Scientist: The target is YcnE from Acetonema longum: MIVVHAKSKIKPECIEAFLEQAEIVIRATRAEAGCISYQLMADTVSNDSFMFVEEWTDREALDRHFKTPHFAAFGSTVKDMRLDRSVKVFQAEEIKI

The starting binder is a nanobody, numbered sequentially along its chain: QVQLQESGGGLVQAGGSLRLSCVASGRIHSDDTTVWFRQAPGKERKFVAAISDDETFLAESVKGRFTISRDNAKNTVHLQMNSLKPEDTAVYYCHSLDYLSGRDYWGKGTQVTVSS

Predicted starting complex, target first:
């Protein structure tokens, strides 16, 4: 399983627009084959900080996601809304409790 | 260095059609992702359509009227605009983003004017 943490710090004046764009990309991404989960989390202490928390079946599914036009549309639209971004990708296995 | 050039804009009557082209000169990464935006006077730039490889994504306002396609032999992306409305009047821009490097490229725009 692939886990992605994609962090963004958003210009205060762009937060509403960013959240609107995030909803569009989330809905399209959740329909992709190999998307297990895809959601945007907000930092309750830093109201300009957000993280996409993503789970993918394998690396091939994530690579296909990067090639989707809805990912391109999102990236192009929000590029200038960000103050900062970072992406971490993990190979992970769920431990049942 | 990559440059993007739009063409095919003009004046057309409502209900008419136009075909826009975005030609890339120079080297682009194999992802070949192109996004069309439009900007009406006094308004924000709005997403219109995107193509990546052989997949497309369209803004809801243009679904069923616009089609985006690629001619890889000529490194050209086309936006076919049918059933044009006055509210489609805008400058149309193509954009390419290399998400790995963070580099992006904008065309200079082509004017589309739809008269009633």
């Amino acid at each position: 399983m692939i886990v992605v943490h994609a962090k963004s710090k958003i210009k205060p004046e762009c937060i509403e627009a960013f959240l609107e764009q995030a909803e569009i990309v989330i809905r399209a991404t959740r329909a992709e084959a190999g998307c297990i989960s895809y959601q945007l989390m907000a930092d309750t202490v830093s109201n300009d900080s957000f993280m996409f928390v993503e789970e993918w079946t394998d690396r091939e599914a994530l690579d296909r996601h990067f090639k989707t036009p809805h990912f391109a549309a999102f990236g192009s639209t929000v590029k200038d809304m960000r103050l900062d971004r970072s992406v971490k990708v993990f190979q992970a296995e769920e431990i049942k409790i | 260095q990559v440059q993007l050039q739009e063409s095919g804009g003009g004046l057309v009557q409502a209900g008419g059609s136009l075909r826009l082209s975005c030609v890339a000169s120079g080297r682009i990464h194999s992802d070949d992702t192109t996004v069309w935006f439009r900007q009406a006077p006094g308004k924000e730039r709005k997403f219109v359509a995107a193509i990546s490889d052989d997949e497309t994504f369209l803004a809801e306002s243009v679904k069923g009227r616009f089609t985006i396609s690629r001619d890889n032999a000529k490194n050209t992306v086309h936006l076919q605009m049918n059933s044009l409305k006055p509210e489609d009047t805008a400058v149309y821009y193509c954009h390419s983003l290399d998400y790995l490097s963070g580099r992006d490229y904008w065309g200079k725009g082509t004017q589309v004017t739809v008269s009633s």

Where do they meet?

Colleague: Mostly along the target's helical stretch from F66 to K79, with strand residues R85 and V87 nearby. The nanobody uses all three CDRs, plus framework residues F37 and F47. The structures are models, and every effect on binding is a computed estimate with no experimental test behind it.

Scientist: What does H95->A do in the binder's CDR3?

Colleague: It gives a predicted loss. Histidine rests against the target's S76 and hydrogen-bonds to it, while alanine makes no lasting contact. The binder's G102 also loses its backbone hydrogen bond to target K79. New polar contacts between CDR1 and target K67 apparently fail to compensate.

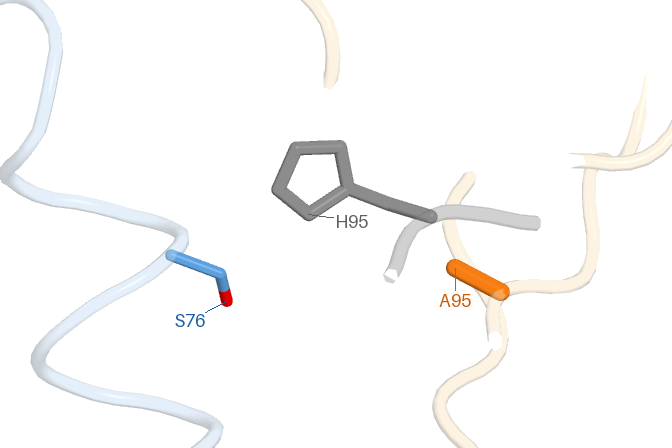
H95->A beside target S76, with the old side chain in gray, the new one in orange and target residues in blue. These views use one predicted model apiece and draw its polar contacts as dashes; the text follows the consensus of the predictions, so the two can differ.

Scientist: And F57->H, in CDR2?

Colleague: Predicted binding is reduced. Phenylalanine lies against the target's I24, P69, H70 and A73, a largely nonpolar patch. Histidine keeps only P69 and H70, and its smaller, more polar ring probably suits that surface less well.

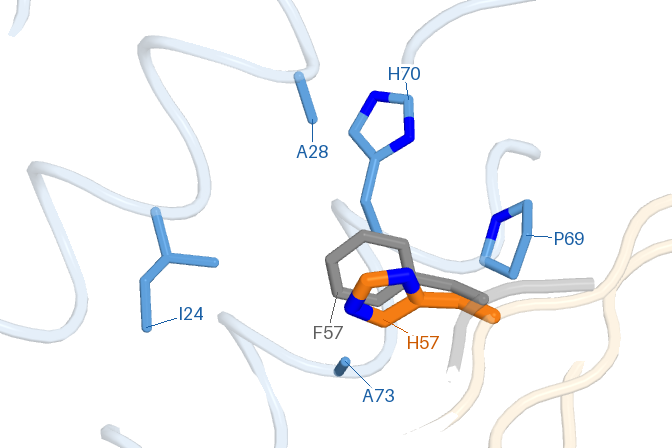
F57->H with target I24, A28, P69, H70 and A73.

Scientist: How does F57->N fare?

Colleague: It is computed to be strongly unfavorable. The complex has no reliable modeled arrangement, so its contacts cannot be read. A short polar amide is plausibly a poor substitute for a hydrophobic ring here.

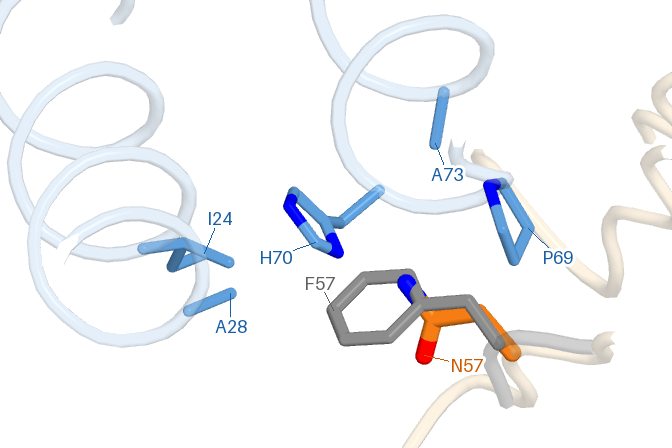
F57->N with target I24, A28, P69, H70 and A73.

Scientist: What about Y99->W, in CDR3?

Colleague: That is a predicted gain, and the variant becomes the working design. Like tyrosine, tryptophan sits against the target's F66 and F71, and a backbone hydrogen bond now links it to target R85. The larger ring may cover the phenylalanines better while settling the loop near the strand.

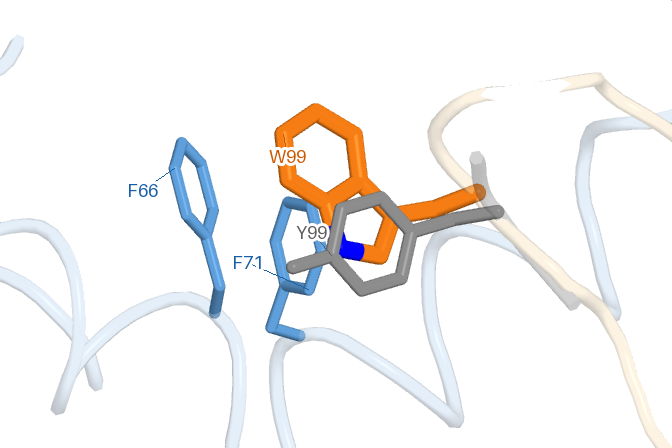
Y99->W with target F66 and F71.

Scientist: With W99 in place, what does F57->L do?

Colleague: It is expected to enhance affinity, so L57 joins W99 in the working design. Leucine retains the target's P69 and H70 but gives up I24 and A73. The contacts alone do not explain the gain; perhaps a flexible hydrophobic side chain fits more comfortably than a rigid ring.

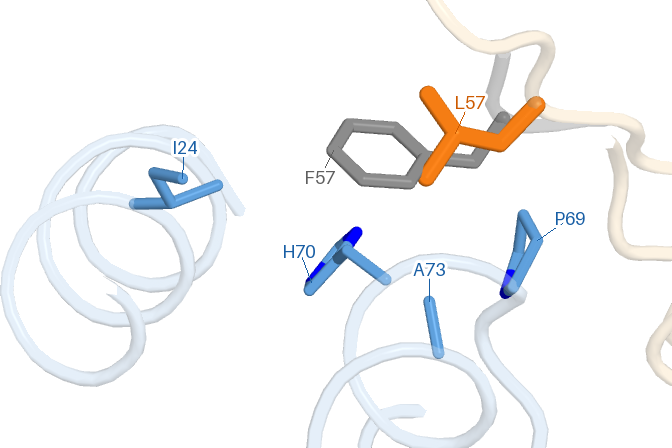
F57->L with target I24, P69, H70 and A73.

Scientist: How about T33->V, in CDR1?

Colleague: The result is a large predicted loss. Valine keeps threonine's contact with target A72 and adds K67. Elsewhere, the binder's L100 reaches target F66, while its V35 leaves target S76. These shifts hardly account for the size of the loss. Since valine has nearly the same shape, threonine's hydroxyl may matter.

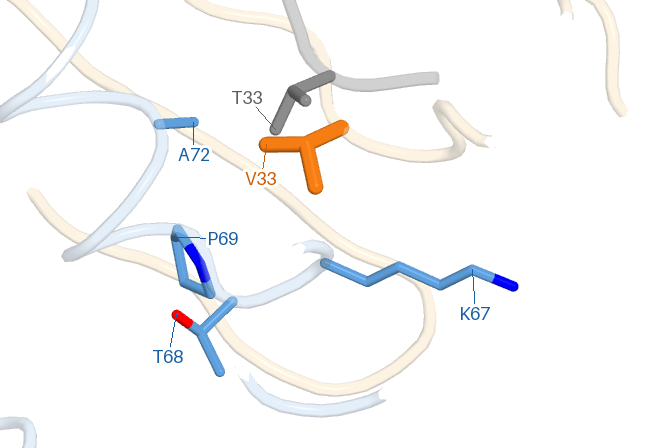
T33->V with target K67, T68, P69 and A72.

Scientist: What happens with L97->D, in CDR3?

Colleague: Predicted binding is sharply reduced. Leucine lies against the target's G75 and K79. Aspartate trades that packing for a salt bridge to K79, while the binder's D104 loses the bridge it makes to that lysine in the working design. The likely effect is to sacrifice a nonpolar contact merely to change the lysine's partner.

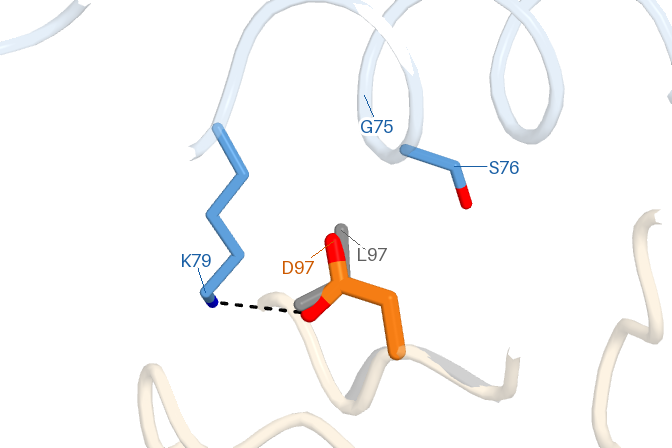
L97->D with target G75, S76 and K79.

Scientist: And D104->W, farther along that loop?

Colleague: It is expected to reduce affinity greatly. Aspartate both touches target K79 and pairs with its charge, whereas with tryptophan the model gives no dependable placement of the binder. Removing the charge and adding bulk could both contribute.

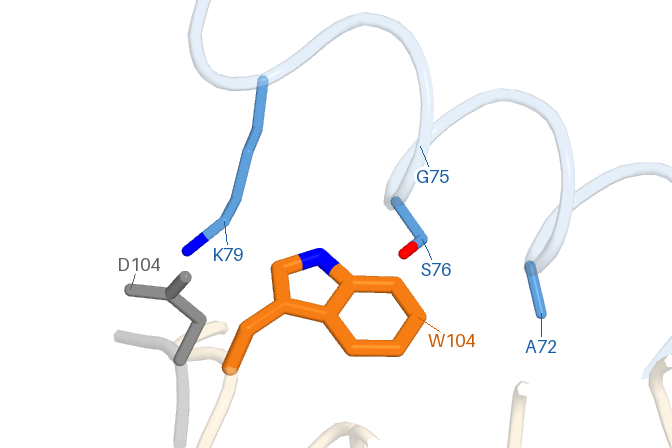
D104->W with target A72, G75, S76 and K79.

Scientist: What does L57->K do in CDR2?

Colleague: It is computed to be unfavorable. Lysine keeps leucine's contacts with target P69 and H70 and also reaches A73. Its hydrocarbon stem can mimic some of leucine's packing, but the charged tip finds no partner and may be costly near this patch.

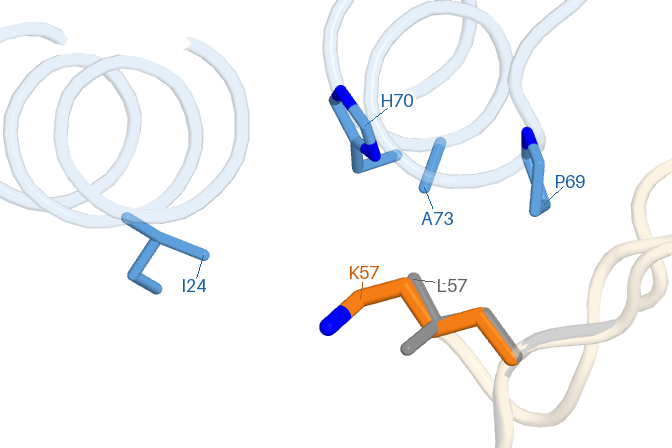
L57->K with target I24, P69, H70 and A73.

Scientist: How does L97->P compare with the working design?

Colleague: It brings a steep predicted loss. Proline gives up the target's G75 and K79 and only grazes A72 and S76. The backbone hydrogen bond from the binder's G102 to K79 disappears too. Proline has little reach, and its constrained backbone may distort CDR3.

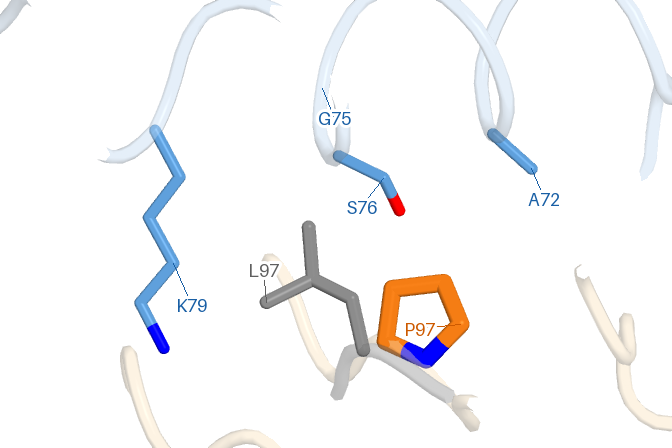
L97->P with target A72, G75, S76 and K79.

Scientist: What about S52->N, in CDR2?

Colleague: Predicted binding is much reduced. Asparagine, like serine, hydrogen-bonds to the backbone of target K67 and touches P69. The binder's D31 gains a salt bridge to K67 and its T33 a hydrogen bond to that residue's backbone, while its V35 loses target S76. The contacts offer no clear explanation, though the larger side chain may shift how the binder sits.

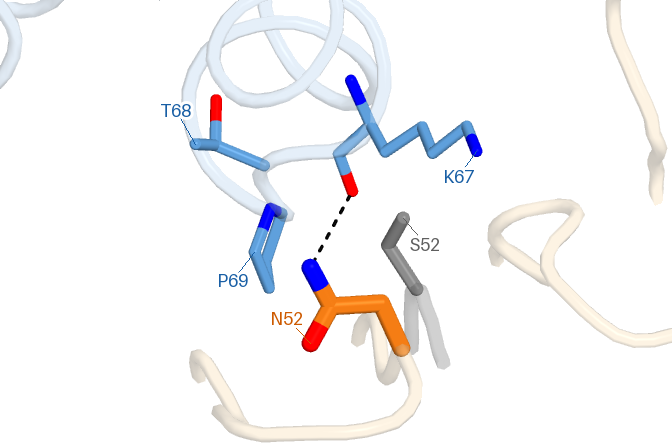
S52->N with target K67, T68 and P69.

Scientist: And L97->N?

Colleague: That is computed to be highly unfavorable. Leucine's packing against target G75 and K79 gives way to a faint touch on S76 and K79. Asparagine is similar in size and branching, which suggests that leucine's nonpolar character matters.

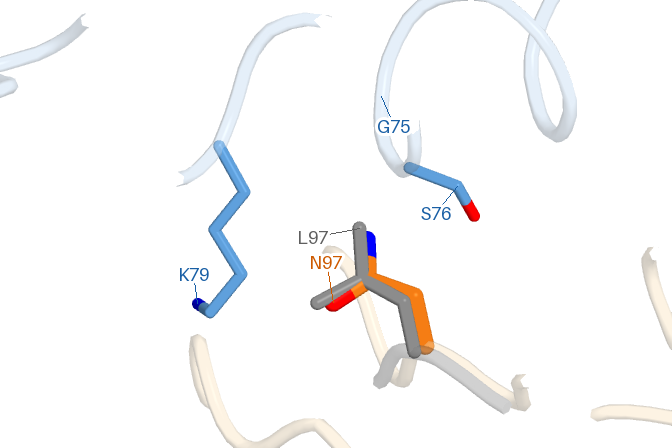
L97->N with target G75, S76 and K79.

Scientist: What is the outcome of L57->T?

Colleague: A large predicted loss. Threonine holds on to target P69 but loses H70. It is shorter than leucine and carries a hydroxyl, so it probably offers too little hydrophobic surface.

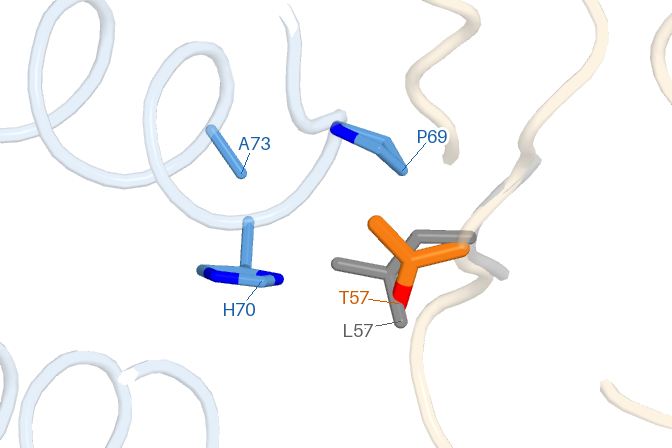
L57->T with target P69, H70 and A73.

Scientist: How does L97->V fare?

Colleague: It is expected to reduce affinity substantially. Valine loses the target's G75 and K79 and just brushes S76, and the binder's W99 loses its backbone hydrogen bond to target R85. Being hydrophobic seems insufficient here without leucine's reach.

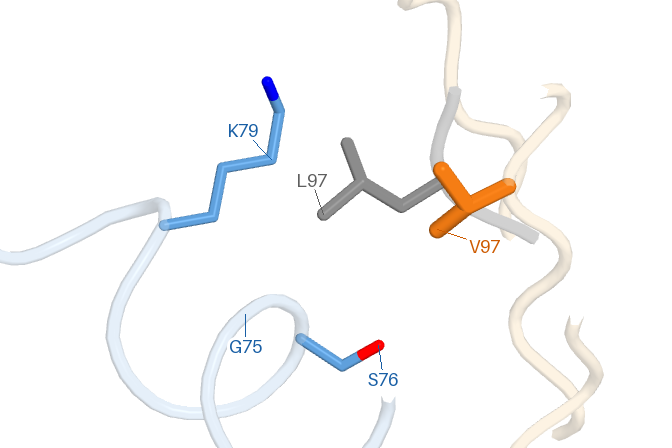
L97->V with target G75, S76 and K79.

Scientist: And L97->E?

Colleague: Predicted binding is greatly reduced. Glutamate forms a salt bridge with target K79 in place of leucine's packing against G75 and K79. The binder's W99 and L100 also gain contact with target R85 and F66, respectively. As with aspartate, a charge pair apparently cannot replace the nonpolar fit.

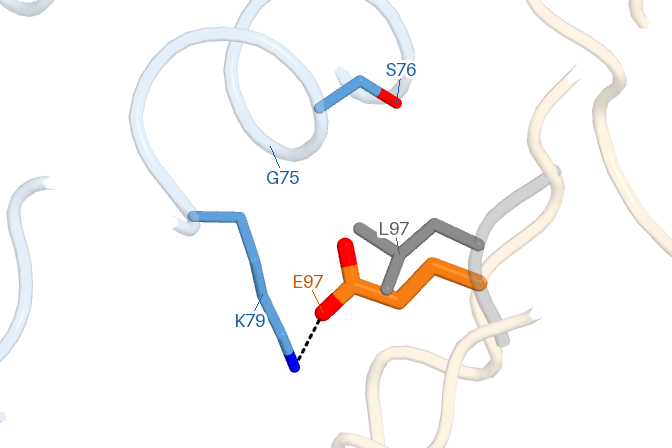
L97->E with target G75, S76 and K79.

Scientist: What does L57->Q give?

Colleague: A heavy predicted loss. Glutamine retains target P69 and H70 and adds a hydrogen bond to the H70 backbone. That bond may not repay the cost of drawing an amide out of water onto a mostly nonpolar patch.

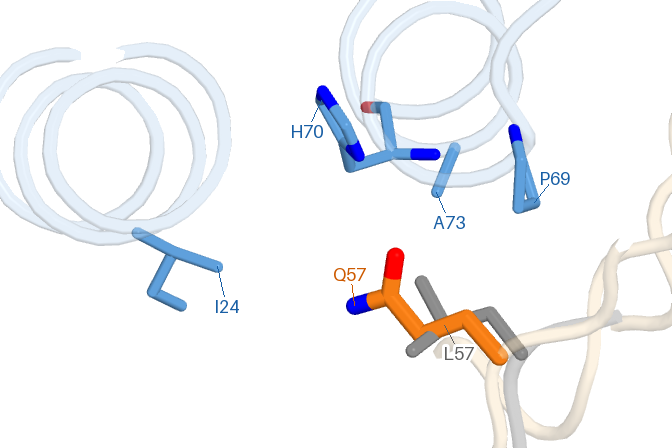
L57->Q with target I24, P69, H70 and A73.

Scientist: How about L57->V?

Colleague: It is computed to be unfavorable. Valine touches target P69 but falls short of H70. Threonine has the same contact and a larger predicted loss, which suggests that both length and hydrophobicity count here.

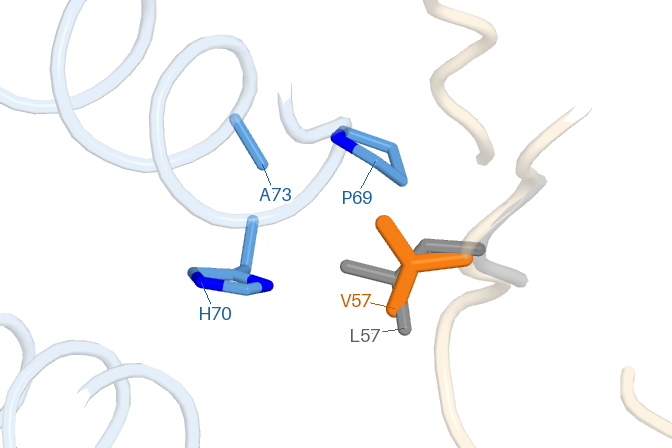
L57->V with target P69, H70 and A73.

Scientist: What happens with D104->N?

Colleague: There is a large predicted loss. Asparagine still touches target K79 but cannot form the salt bridge. The binder's L97 loses its contact with K79 as well, and G102 its backbone hydrogen bond. Since the side chain's size hardly changes, the negative charge probably holds the lysine where the rest of CDR3 can engage it.

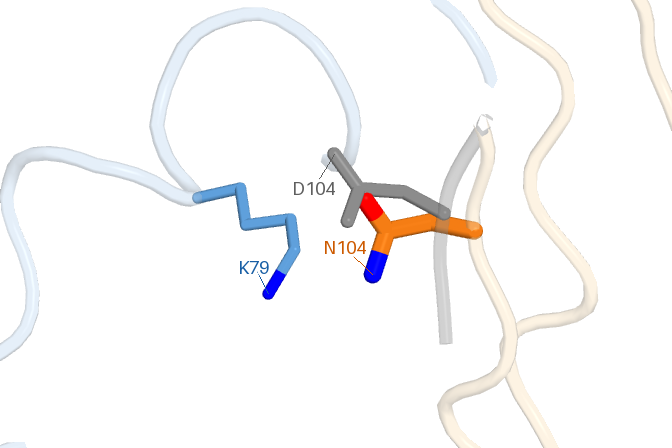
D104->N with target K79.

Scientist: Which design comes out best overall?

Colleague: The one carrying Y99->W + F57->L. Its predicted binding is greatly improved over the start, and its interface is modeled with confidence.

Its sequence is: QVQLQESGGGLVQAGGSLRLSCVASGRIHSDDTTVWFRQAPGKERKFVAAISDDETLLAESVKGRFTISRDNAKNTVHLQMNSLKPEDTAVYYCHSLDWLSGRDYWGKGTQVTVSS

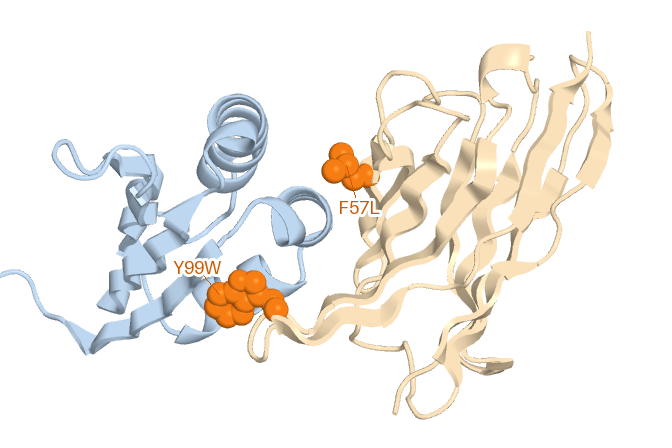
The whole final complex, with the target in pale blue, the binder in pale orange and the changed side chains, L57 and W99, as orange spheres.

Scientist: So what does this target want from a binder?

Colleague: The predictions favor well-fitted hydrophobic side chains: tryptophan at binder position 99 against target F66 and F71, leucine at 57 against P69 and H70, and leucine at 97 against G75 and K79. The binder's V35, F37, F47 and A50 also line the helical surface, though no variant tests them.

The favored polar residues are specific: the binder's H95 for target S76, a small S52 for the K67 backbone, T33 beside A72, and a negatively charged D104 for K79. The predictions argue against shorter, polar or charged replacements for either leucine, proline at 97, and removing the charge at 104. They also discourage trading a good nonpolar fit for an extra hydrogen bond or salt bridge.